# Mutating a minibinder against a Prevotellaceae T9SS domain protein

The target was the T9SS C-terminal target domain-containing protein from Prevotellaceae.

Target sequence: MGCSSLTSVTIPNSVTTIGGEAFSGCTNLQKVHIGDSVKAIGEYAFDYCTSITQISSEAVVPPTCESGVFTNINKSKCKLIVPKNSLDAYKQAYQWKDFLLIEDNTTGITNTVYNKAGLADVYTIDGTKRLSKASTDEINALPKGVYIVNGKKIIIK

Starting binder: MRKLPFELLGSAYLISKDGNLVGLFAFRRKDGSELYVYAELKNGKITYYATDDAEEKYKKVSSLSPEMEEFIRERLERAKRRLR

All structures and binding outcomes here are computational estimates, and none was measured.

## Binder strands 1 and 3 and the contact loops

G10D+L14K+A54L was predicted to bind worse than the starting design, which remained the reference. Binder G10 had grazed target G2 and C3, and L14 had rested against target V15 and I18. In a loop, A54 had touched target S8 and hydrogen-bonded to target T10 through its backbone. The mutant could not be placed reliably. Putting lysine against two hydrophobic side chains was a plausible cost, but any of the three mutations could have contributed.

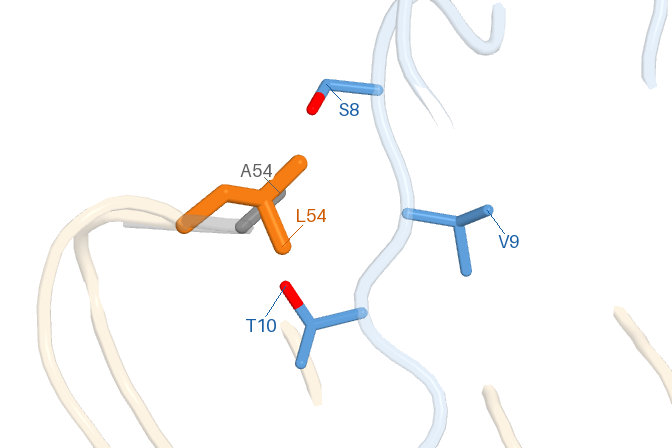
A54L laid onto the reference pose beside target S8, V9 and T10, with the old side chain gray, the new one orange and target residues blue. Each close-up shows one of several predicted models, with close polar atoms joined by dashes; only those that persist from model to model count as bonds in the text.

K17E+E55N was also predicted to be damaging. Binder K17 had made a backbone hydrogen bond with target S14, lain against T16 and hydrogen-bonded to S37, while binder E55 had formed a salt bridge with target K31. No dependable pose emerged. Reversing one loop charge and removing another may have disturbed both sites.

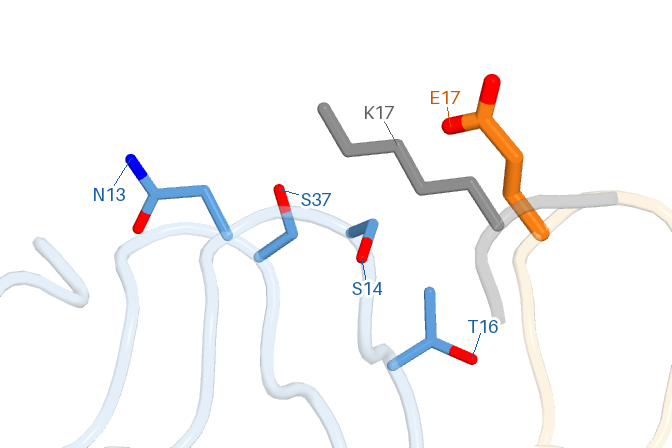
K17E laid onto the reference pose, with target N13, S14, T16 and S37.

Y38L+E55T was predicted to be tolerated, with no gain, and was not kept. On binder strand 3, leucine retained the tyrosine's contact with target P12 but gave up its packing and hydrogen bond with S14. Binder T55 lost the salt bridge and only brushed target S8 and T10. Binder Y13, A54 and Y58 also lost contacts. Neither the tyrosine hydroxyl nor the salt bridge seemed essential, which cast suspicion on K17E in the previous mutant.

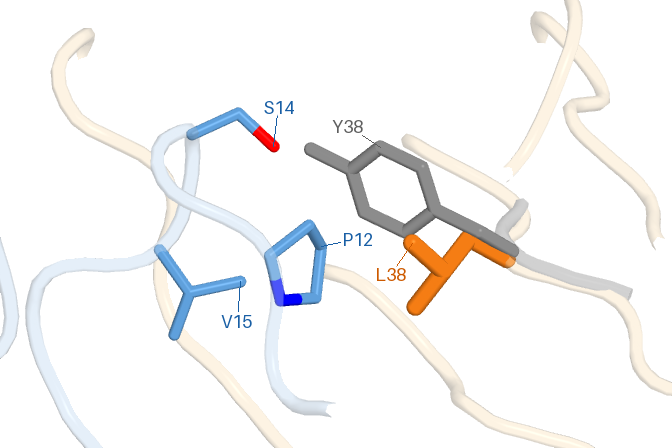
Y38L beside target P12, S14 and V15.

Predicted binding fell with L9H+A12V. On strand 1, L9 had leaned on target S5, and A12 on target A22 and F23. The mutant's placement was too uncertain to read new contacts. A branched valine may have crowded the space that held alanine, although the more polar histidine could also have been responsible.

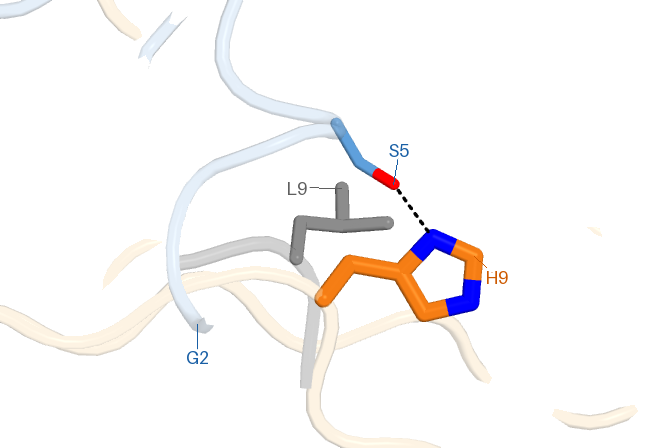
L9H near target G2 and S5.

L9M+Y36H was predicted to be advantageous and became the reference. Binder M9 met target S5 as leucine had, and H36 on strand 3 skimmed target L6 and S8 as tyrosine had. Binder A54 lost its hydrogen bond to the backbone of target T10. Flexible methionine might have fitted more easily, but the contacts did not explain the gain or show which mutation supplied it.

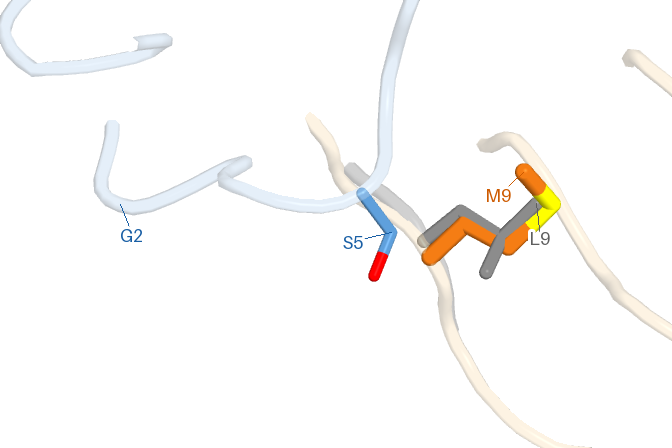
L9M near target G2 and S5.

With A12G+E56I+K57P, the design was predicted to bind better, and all three mutations were carried forward. Removing the methyl group at position 12 left only slight contact with target A22 and F23, while binder M9 gained packing against target L6. Loop positions 56 and 57 had no lasting target contact before or after. Glycine may have let strand 1 settle closer, which would fit the earlier valine result, though a change in loop shape was also possible.

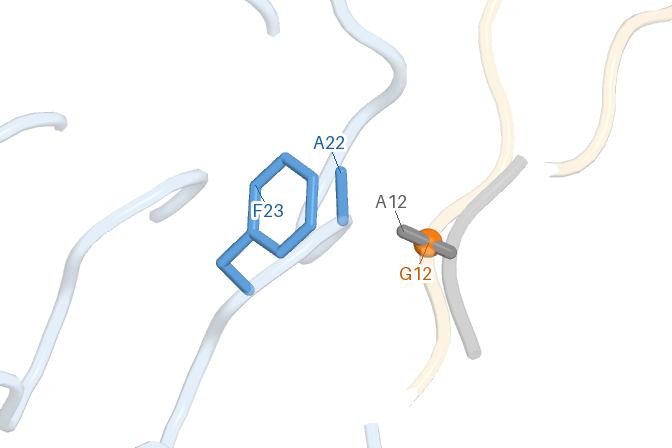
A12G opposite target A22 and F23.

S16N, made alone, was predicted to be damaging. Both serine and asparagine hydrogen-bonded to target T16 through the backbone of strand 1, so the contacts offered no explanation. Asparagine is generally less comfortable in a strand, which may have mattered here.

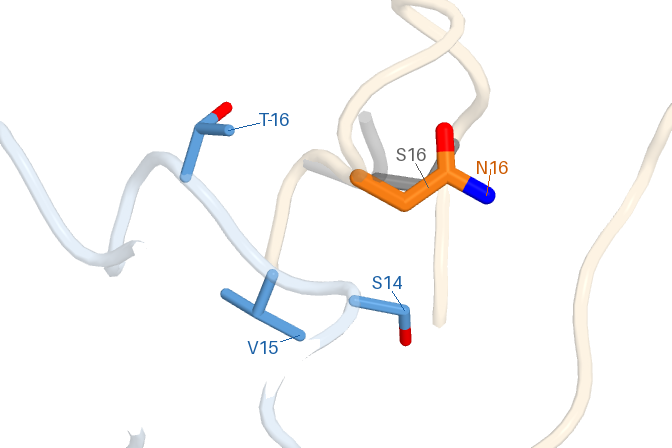
S16N with target S14, V15 and T16, the old binder laid onto the new pose.

## The binder sheet and the target's hydrophobic patch

L14N+R28V+A54K was predicted to bind far worse. In the reference, L14 sat among target I11, V15, I18 and F23. R28 on strand 2 scarcely reached target S5, and A54 lay against target S8 and V9 with its backbone bonded to T10. No reliable complex was obtained. As with L14K, a polar group facing the hydrophobic patch was a likely problem, but both mutants also enlarged position 54.

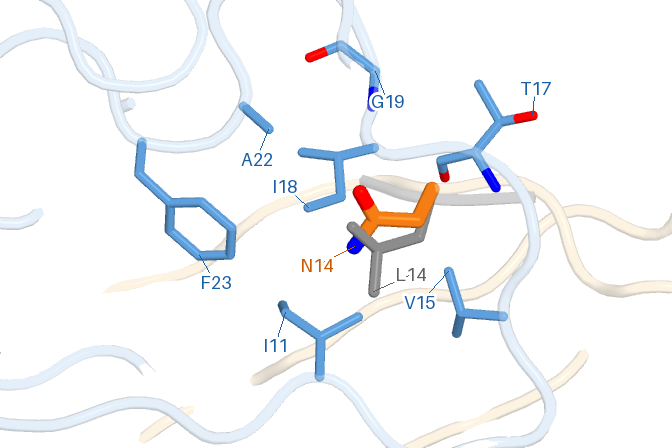
L14N laid onto the reference pose, among target residues including I11, V15, I18 and F23.

A large loss of predicted binding followed G10R+Y38F. Binder G10 had lightly touched target G2, C3 and L6, while Y38 had covered target P12, S14 and V15 and hydrogen-bonded to S14. The mutant had no trustworthy pose. Since leucine had been tolerated at position 38 in an earlier background, crowding by arginine seemed a likelier cause than loss of the hydroxyl.

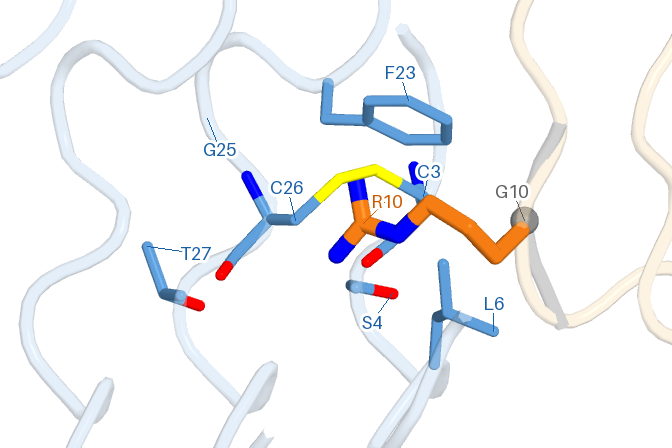
G10R laid onto the reference pose, near target residues including C3, S4, L6 and F23.

L14I+Y38R was likewise predicted to be severely damaging. It altered both the leucine in the target's hydrophobic patch and the tyrosine over target P12 and V15, and new contacts could not be assigned. Isoleucine stays hydrophobic but branches closer to the backbone, while arginine brings charge to a largely nonpolar surface. Either could have spoiled the fit.

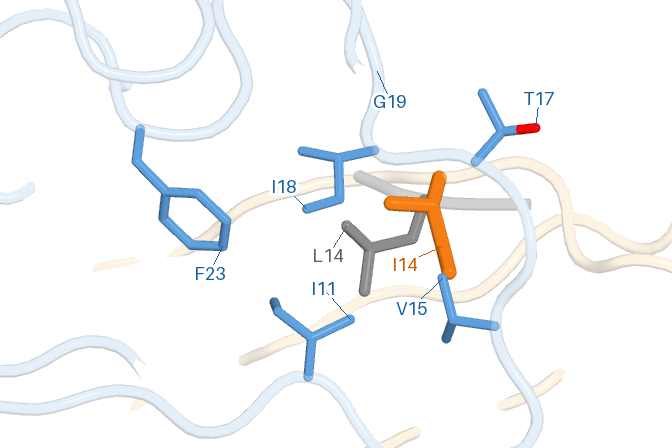
L14I laid onto the reference pose, with target residues including I11, V15, I18 and F23.

For K17R+L24A, the prediction was again much worse binding. Binder K17 had engaged target S14, T16 and S37, and L24 on strand 2 had pressed against target I11. How the mutant sat was unclear. Arginine preserved the positive charge, so the cost may have come from its bulkier tip, from a gap left by alanine, or from both.

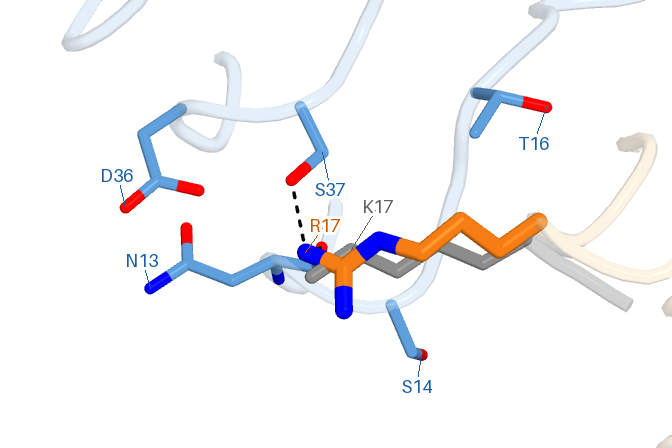
K17R with target N13, S14, T16, D36 and S37.

## The loop beside target S8 to T10, and binder strand 2

D52P+A54P was predicted to bind better and became the new reference. Binder P54 preserved alanine's packing against target S8 and V9 and its backbone hydrogen bond to T10. Position 52 made no steady target contact as either residue. Proline restricts backbone motion, so one or both mutations may have held the loop in a suitable shape.

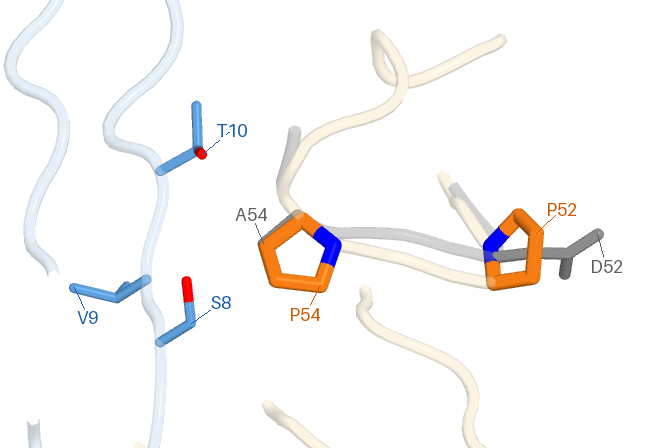
A54P and D52P, with target S8, V9 and T10.

L24Y+P54N was predicted to be strongly damaging. Binder L24 had contacted target I11 and P12, whereas tyrosine met L6, V9 and F23. Binder N54 hydrogen-bonded to target S8 in place of proline's packing and bond to T10. Elsewhere, binder Y38 moved its hydrogen bond from target S14 to the T10 backbone, binder I56 replaced Y58 against target T10, and binder L14 lost target F23. The larger ring or a looser loop may have shifted the interface into a poorer arrangement despite the new contacts.

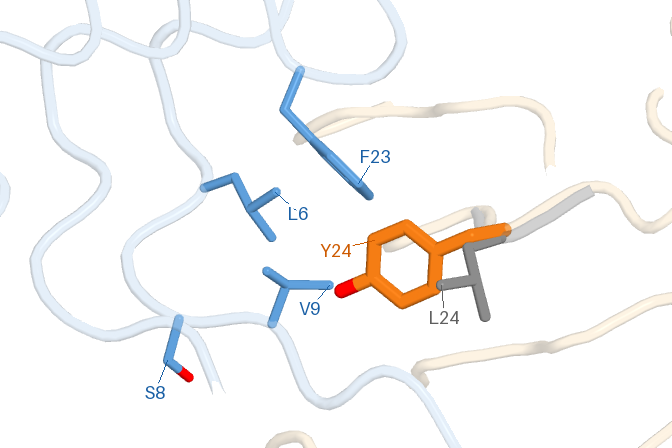
L24Y with target L6, S8, V9 and F23, the old binder laid onto the new pose.

The single mutation V22A was predicted to be advantageous and was kept. This strand 2 position had no persistent target contact with either side chain. Binder K17 gained packing against target S37 and binder Y58 against target P12, while binder L14 lost target I11 and F23. The benefit was presumably indirect, perhaps a small change in how the sheet sat.

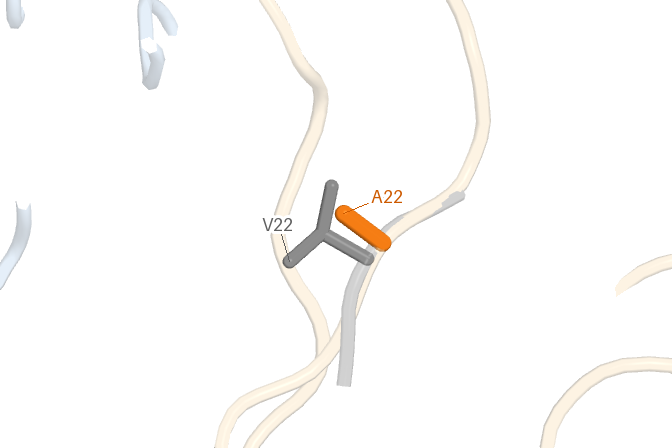
V22A, with no target residue close enough to be drawn.

E55D left predicted binding about the same and was not adopted. The shorter aspartate still formed the salt bridge with target K31, though binder Y13 lost contact with target M1. Together with the earlier threonine result, this suggested a fairly permissive loop position.

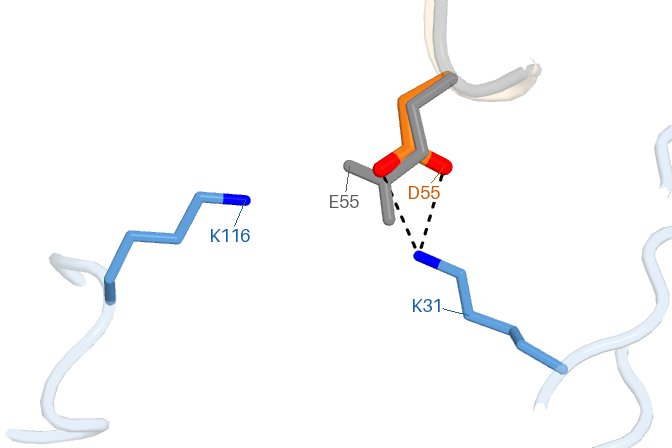
E55D with target K31 and K116.

## The whole interface

The best design carried L9M+A12G+V22A+Y36H+D52P+A54P+E56I+K57P. It was predicted to bind far better than the start, with a confidently modelled interface.

Final binder: MRKLPFELMGSGYLISKDGNLAGLFAFRRKDGSELHVYAELKNGKITYYATPDPEIPYKKVSSLSPEMEEFIRERLERAKRRLR

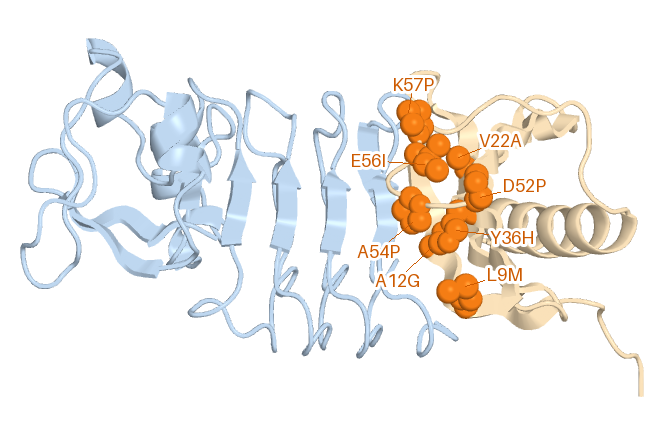
The final complex, with the target pale blue, the binder pale orange and side chains that differ from the start as orange spheres.

The predictions favored a binder whose first strand made backbone hydrogen bonds along the target: M9 with target S5 and L6, Y13 with target G19, and I15 with target T16 and T17, followed by the loop residue K17 with target S14. Nonpolar packing came from L14 against target V15 and I18, L24 against target I11, and Y38 over target P12 and V15, where leucine was also tolerated. Binder P54 and Y58 held the target stretch from S8 to P12. Either acid at binder position 55 could pair with target K31, though that bridge appeared optional.

On the binder, the favored side chains were methionine at 9, glycine at 10 and 12, leucine at 14 and 24, serine at 16, lysine at 17 and alanine at 22, with prolines in the loop around 54. The predictions argued against asparagine at 16, added bulk at 10 or 12, polar residues at 14, resizing 24, arginine at 38, and leucine, lysine or asparagine at 54. Apart from those at 16 and 22, these preferences rested on combined mutations and remain tentative.